# Designing a minibinder for the Ankyrin-2 ZU5 domain

On the ZU5 domain of human Ankyrin-2, the binder covers a largely nonpolar surface formed by a short helix and neighboring strands, together with a loop carrying tryptophan and acidic residues. All structures and binding effects described here are computed, and none has been measured.

Target sequence: KQDSNLIGPEGGVLSSTVVPQVQAVFPEGALTKRIRVGLQAQPMHSELVKKILGNKATFSPIVTLEPRRRKFHKPITMTIPVPKASSDVMLNGFGGDAPTLRLLCSITGGTTPAQWEDITGTTPLTFVNECVSFTTNVSARFWLIDC

Starting binder, 94 residues: PTIEERGRALLAAGREAHALASAREIREFYRHHRKFLKREEWGPVRRFMEKVATGRLTEADAVALLRIADGSRSIRLFLVIFLPFVLEARARSQ

A model of the two together, with the target as the first chain:
């Protein structure tokens, strides 16, 4: 399910009703026109991954910002929950789990299959309240994975 | 789950990919996403994906890849990405 709102030059905040921790924050000037922005958080089938990989891989919902391929005039801030199975190691701070958490991005739209890029090294990740925040100049799909 | 149970689950996912996606799509998936793998991992993962594409994947093949994946974050990441590819193919077929 997609949540949407009209966002203009004044900025705004859009949150997911399916996964309330998922947010997109548009600063003033990120958009120059009022457009309808959509936000969707899609939990993936964790049972299959758990069956195949056990507890060695966890991931967030896949978060889609619409319309895709749109570039913003200023970076916007996305917030996505940290995958649950990695929380013990994140709290410890010793396991090197921060280097294992990856932020993936796919700019393909419509019915085109996702083509994932690792953007972890190109955008700082900020950890607050069991979530990760980062900035993006482009509308895309975003996905956190910890292996 | 035992390595054999995990292998059967991966085999089933691979067979579903073969049934629902073309060999070209499966090969393109590998070609784009091999960037997530270490260079020495390209051979084993390519061989796995080619067997998916041609319908020749066996339980032993799946188990062998999983044994390598248990010690490789990059192969685990590749496999996590592969699973939505299968789910997207399923959705298109419906």
């Amino acid at each position: 399910k997609q949540d949407s709102n009209l966002i203009g030059p004044e900025g705004g905040v859009l949150s997911s009703t399916v996964v309330p921790q998922v947010q997109a924050v548009f600063p003033e000037g990120a958009l120059t026109k009022r457009i309808r922005v959509g936000l969707q958080a899609q939990p993936m089938h964790s049972e299959l991954v758990k069956k195949i990989l056990g507890n060695k891989a966890t991931f967030s919902p896949i978060v889609t910002l619409e319309p895709r391929r749109r570039k913003f005039h200023k970076p916007i801030t996305m917030t996505i929950p940290v995958p649950k199975a990695s929380s013990d190691v994140m709290l410890n701070g010793f396991g090197g789990d921060a280097p294992t958490l990856r932020l993936l991005c796919s700019i393909t739209g419509g019915t085109t299959p996702a083509q994932w890029e690792d953007i972890t090294g190109t955008t700082p990740l900020t950890f607050v309240n069991e979530c990760v925040s980062f900035t993006t100049n482009v509308s895309a799909r975003f996905w956190l994975i910890d292996c | 789950p035992t390595i054999e149970e995990r292998g059967r689950a991966l085999l089933a996912a691979g067979r579903e990919a073969h049934a629902l996606a073309s060999a070209r799509e499966i090969r393109e998936f590998y070609r784009h996403h091999r960037k997530f793998l270490k260079r020495e991992e390209w051979g084993p993962v390519r061989r796995f994906m080619e067997k998916v594409a041609t319908g020749r994947l066996t339980e032993a093949d799946a188990v062998a890849l999983l044994r390598i994946a248990d010690g490789s974050r990059s192969i685990r990441l590749f496999l996590v990405i592969f699973l939505p590819f299968v789910l997207e193919a399923r959705a298109r077929s419906q």

In the starting model, binder helix 1 rests against target K51 and I52, and helix 2 follows the target loop from Q115 to D118. Helix 5 crosses the strand residues L104, W143 and I145. Each variant below is made from the template, meaning the best design so far, and is compared with it.

## The target's short helix and the W116 region

What does A9S do in binder helix 1?

Prediction: The mutation is predicted to be tolerated, with no clear gain, so the template stays. Alanine touches target K51 and I52, while the similarly small but polar serine retains only I52. The difference seems to matter little.

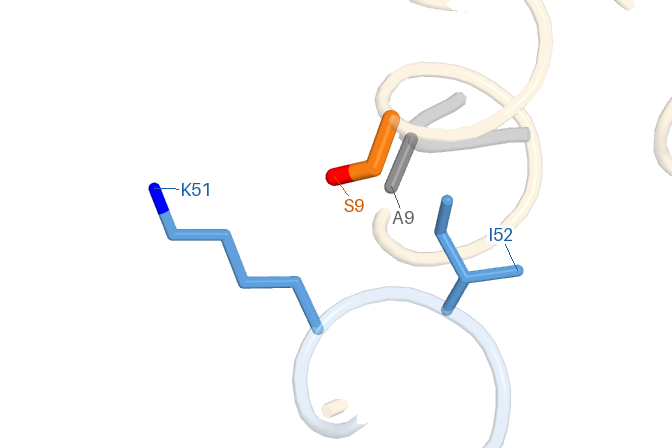
A9S is shown near target K51 and I52, with the old side chain in gray, the new one in orange and target residues in blue. Dashes in these pictures mark polar contacts in a single prediction; the text follows the consensus of the predictions, so the two can differ.

How does H33F, in binder helix 2, fare?

Prediction: It is computed to be unfavorable. Phenylalanine still lies against target W116 but cannot make histidine's hydrogen bond to that residue's backbone. Neighboring binder H32 also loses its bonds to the W116 backbone and E117. New bonds from binder H32 and K35 to the same loop apparently do not compensate.

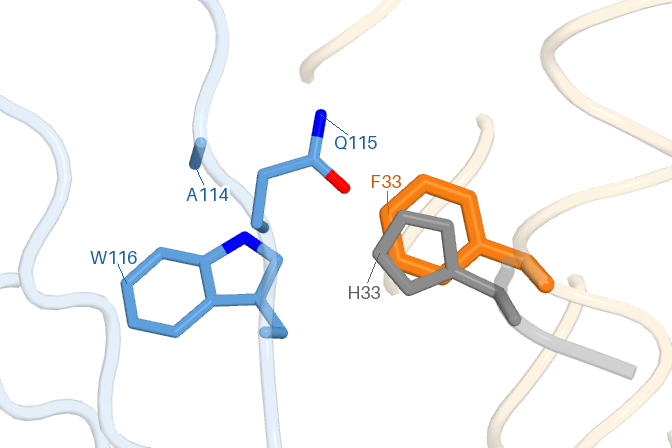
H33F is shown beside target A114, Q115 and W116.

What follows from I81Y in binder helix 5?

Prediction: This variant is predicted to be damaging. Tyrosine meets target L104 and W116 as isoleucine does, but binder F36 loses contact with L104, W116 and E117. The large ring and its hydroxyl may be a poor fit for this nonpolar site.

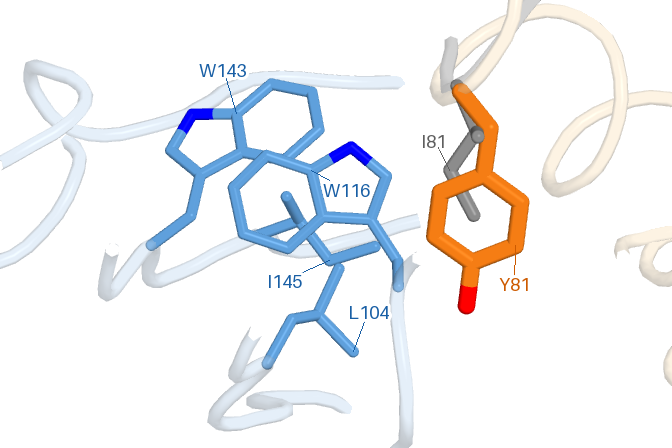
I81Y is shown among target L104, W116, W143 and I145.

What is the effect of H33W in binder helix 2?

Prediction: It is computed to be strongly unfavorable. Tryptophan touches target Q115 and W116, but the hydrogen bond to the W116 backbone disappears, and binder H32 again loses its original bonds. Both replacements of H33 disturb the same polar network, and greater bulk may explain the heavier cost here.

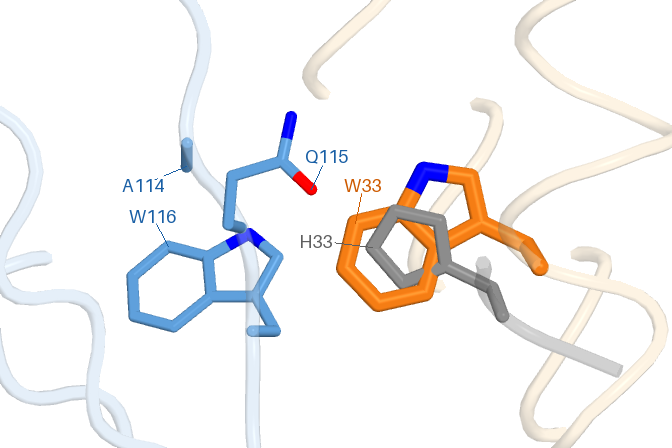
H33W appears with target A114, Q115 and W116.

How does the interface respond to V80F in binder helix 5?

Prediction: The mutation is predicted to be damaging. Valine sits against target W143 and I145, and phenylalanine additionally reaches V49, L53, A57, F59 and C147. Meanwhile, binder D70 loses its backbone hydrogen bond to target K56, and binder R76 no longer leans on that lysine. The ring may win its extra contacts by shifting the helix.

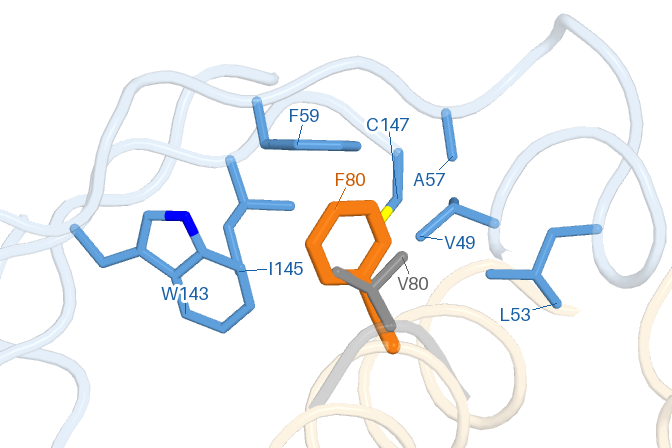
V80F is shown with target V49, L53, A57, F59, W143, I145 and C147.

## The binder's amino end and target K51

What happens with R6W in binder helix 1?

Prediction: The result is computed to be unfavorable. Arginine donates a hydrogen bond to the backbone of target I52. Tryptophan spreads over K51, I52 and G54 without that bond, which suggests that broader contact is no substitute for it.

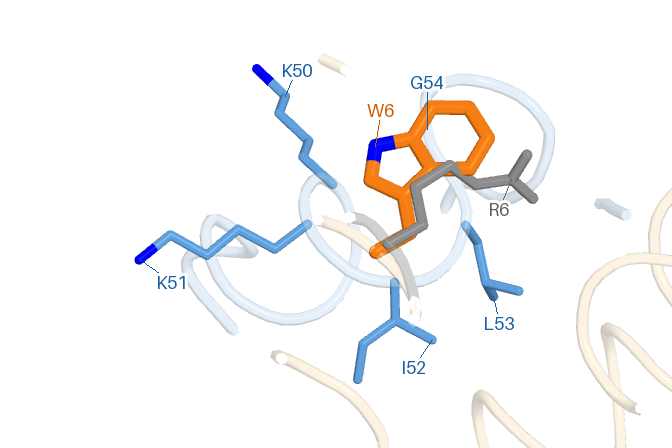
R6W is shown along the target stretch from K50 to G54.

What does P1Q do at the binder's first residue?

Prediction: It is predicted to be slightly advantageous, and this variant becomes the template. Proline only grazes target K51, whereas the longer, more flexible glutamine settles against it. Elsewhere, binder E28 gains a hydrogen bond to target Q115, and binder R6 loses its packing against I52. Either new contact could contribute to the small gain.

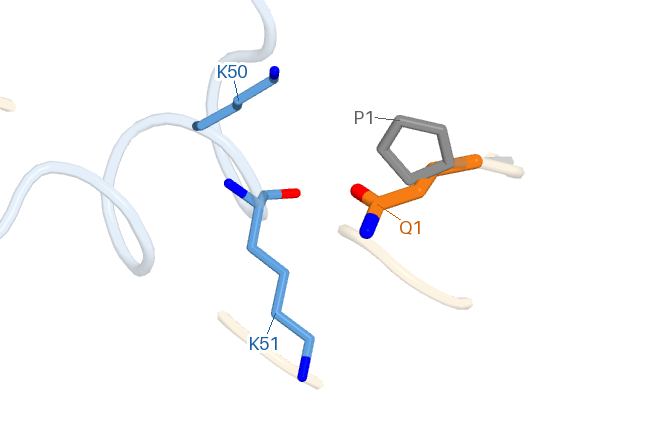
P1Q appears next to target K50 and K51.

## The strands and the adjoining loop

How does I81L, in binder helix 5, compare with the template?

Prediction: The mutation is computed to be favorable and joins P1Q in the template. Leucine keeps the contacts with target L104 and W116 and adds W143, with no other contacts changing. It matches isoleucine in size but branches farther from the backbone, so better shape fit is the likely reason.

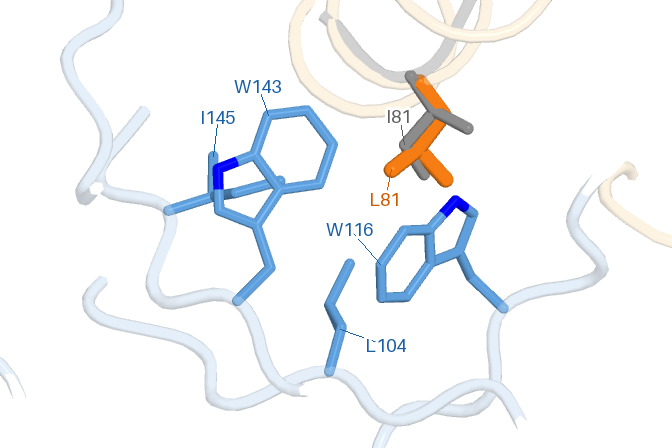
I81L is shown among target L104, W116, W143 and I145.

What comes of F36L in binder helix 2?

Prediction: It is predicted to be tolerated, leaving the template as it is. Phenylalanine lies against target L104, W116, E117 and D118, while leucine merely brushes D118. Binder R92 gains contacts with target G110 and T112, which might offset the loss. The result also cautions against blaming the earlier setbacks on lost F36 contacts alone.

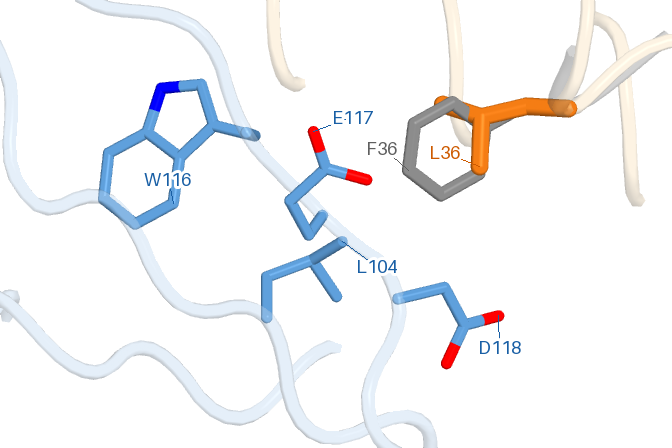
F36L is shown with target L104, W116, E117 and D118.

What does H32N change in the same helix?

Prediction: This variant is predicted to be damaging. Asparagine stays against target Q115 but lacks histidine's hydrogen bonds to E117 and the W116 backbone. Although polar, it may be too short to reach those partners. Binder Q1 and E28 also lose their contacts with target K51 and Q115, respectively.

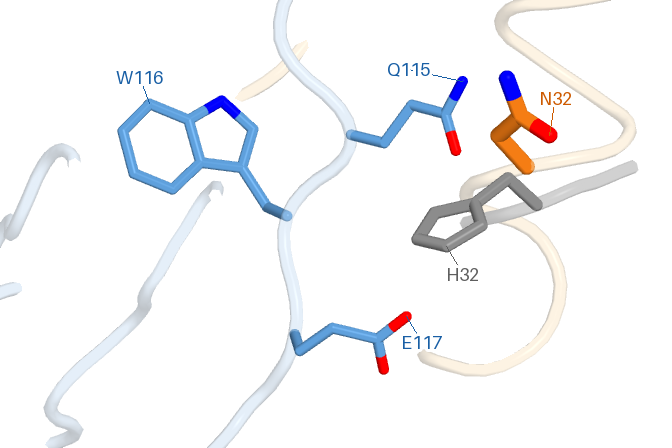
H32N appears beside target Q115, W116 and E117.

How does P84Q fare in binder helix 5?

Prediction: It is predicted to be advantageous and is carried forward with P1Q and I81L. Glutamine touches target M44, I62 and W143, just as proline does in the template, and binder L87 gains contact with target L48. These contacts do not clearly explain the gain. One plausible reason is that removing proline restores a backbone NH and allows a more regular helix.

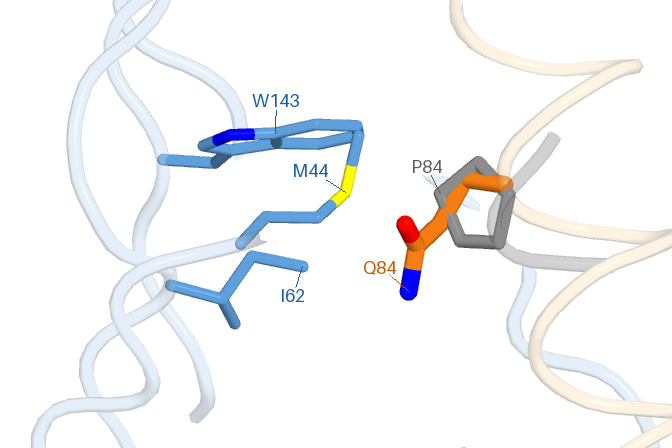
P84Q is shown with target M44, I62 and W143.

## In and around the target's short helix

What is the effect of R76Y in binder helix 5?

Prediction: The mutation is computed to be about neutral and is not kept. Arginine touches target K56 and C147 and bonds to the K56 backbone. Tyrosine contacts L53, K56, A57 and F94 and bonds to the backbones of G54, K56 and A57. Losses nearby may cancel these gains, as binder V80 leaves target I145 and binder L81 leaves target L104.

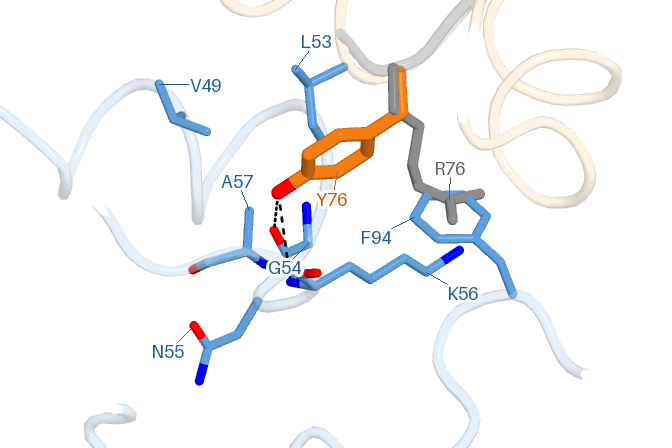
R76Y is shown with target V49, L53 through A57, and F94.

What follows from L10W in binder helix 1?

Prediction: Tryptophan is predicted to be tolerated, and the template is unchanged. Both side chains rest against target I52. The larger ring finds no new partner, so its added surface seems to go unused.

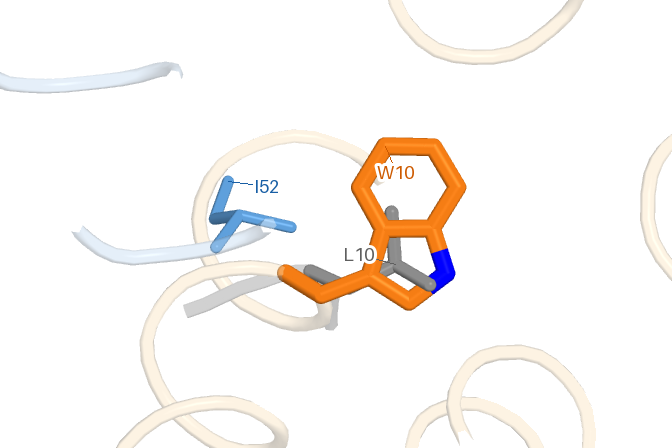
L10W appears next to target I52.

What does A19R do farther along binder helix 1?

Prediction: It is computed to make little difference and is not adopted. Neither alanine nor arginine holds a steady contact with the target, so the added charge probably lies too far from the interface to matter.

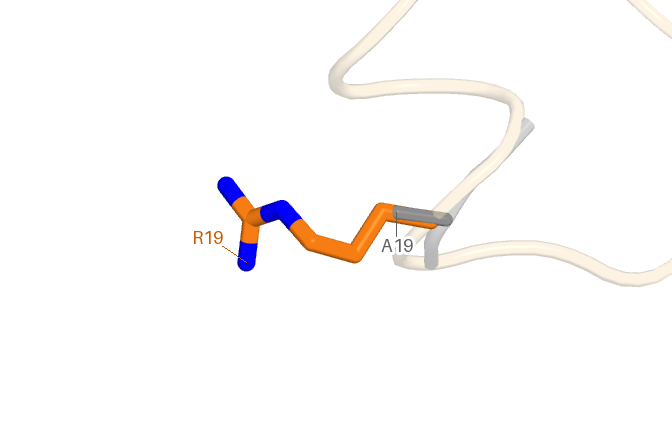
A19R is shown with no target residue close enough to draw.

How does the interface respond to L83D in binder helix 5?

Prediction: The variant is predicted to be tolerated but does not replace the template. Leucine touches target L48, V49 and I52. Aspartate keeps L48 and V49, gives up I52 and forms a hydrogen bond with target S46. That polar partner may offset the usual cost of placing a charge beside nonpolar residues.

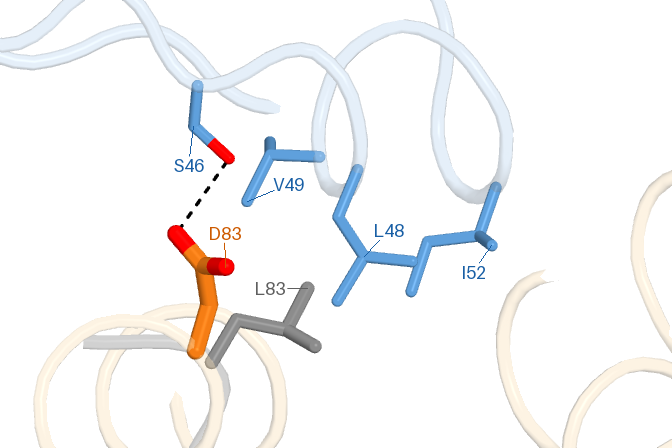
L83D is shown with target S46, L48, V49 and I52.

## The whole interface

The best design carries P1Q, I81L and P84Q, and it is computed to be far more favorable than the starting binder, with a confidently modelled interface.

Final sequence: QTIEERGRALLAAGREAHALASAREIREFYRHHRKFLKREEWGPVRRFMEKVATGRLTEADAVALLRIADGSRSIRLFLVLFLQFVLEARARSQ

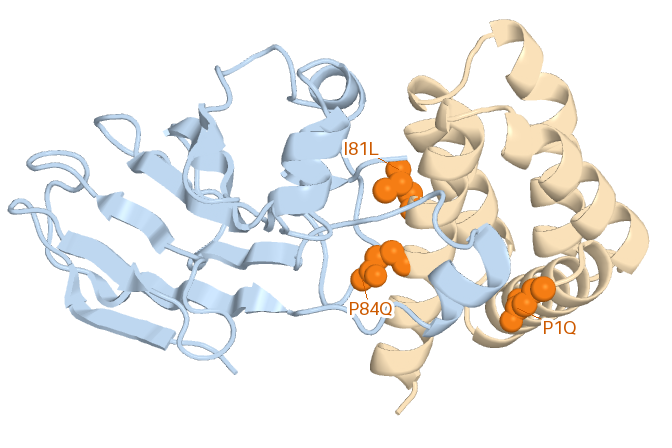
The final complex is shown with the target in pale blue, the binder in pale orange and the side chains that differ from the start as orange spheres.

The predictions favor a binder whose helix 5 lays moderately sized side chains across the target's strands: valine at 80 against W143 and I145, leucine at 81 against L104, W116 and W143, and glutamine rather than proline at 84. Around this core they favor hydrogen bonds to the target backbone, from binder H32 and H33 to W116 and from binder R6 to I52. Glutamine at position 1 adds a slight predicted benefit.

Binder positions 9, 10, 19, 36, 76 and 83 each accept the one replacement tried, without a clear gain. The changes to avoid, according to the predictions, are aromatic bulk at 80 and 81 and replacements at 6, 32 and 33 that give up those hydrogen bonds, even when the new side chain touches more of the target.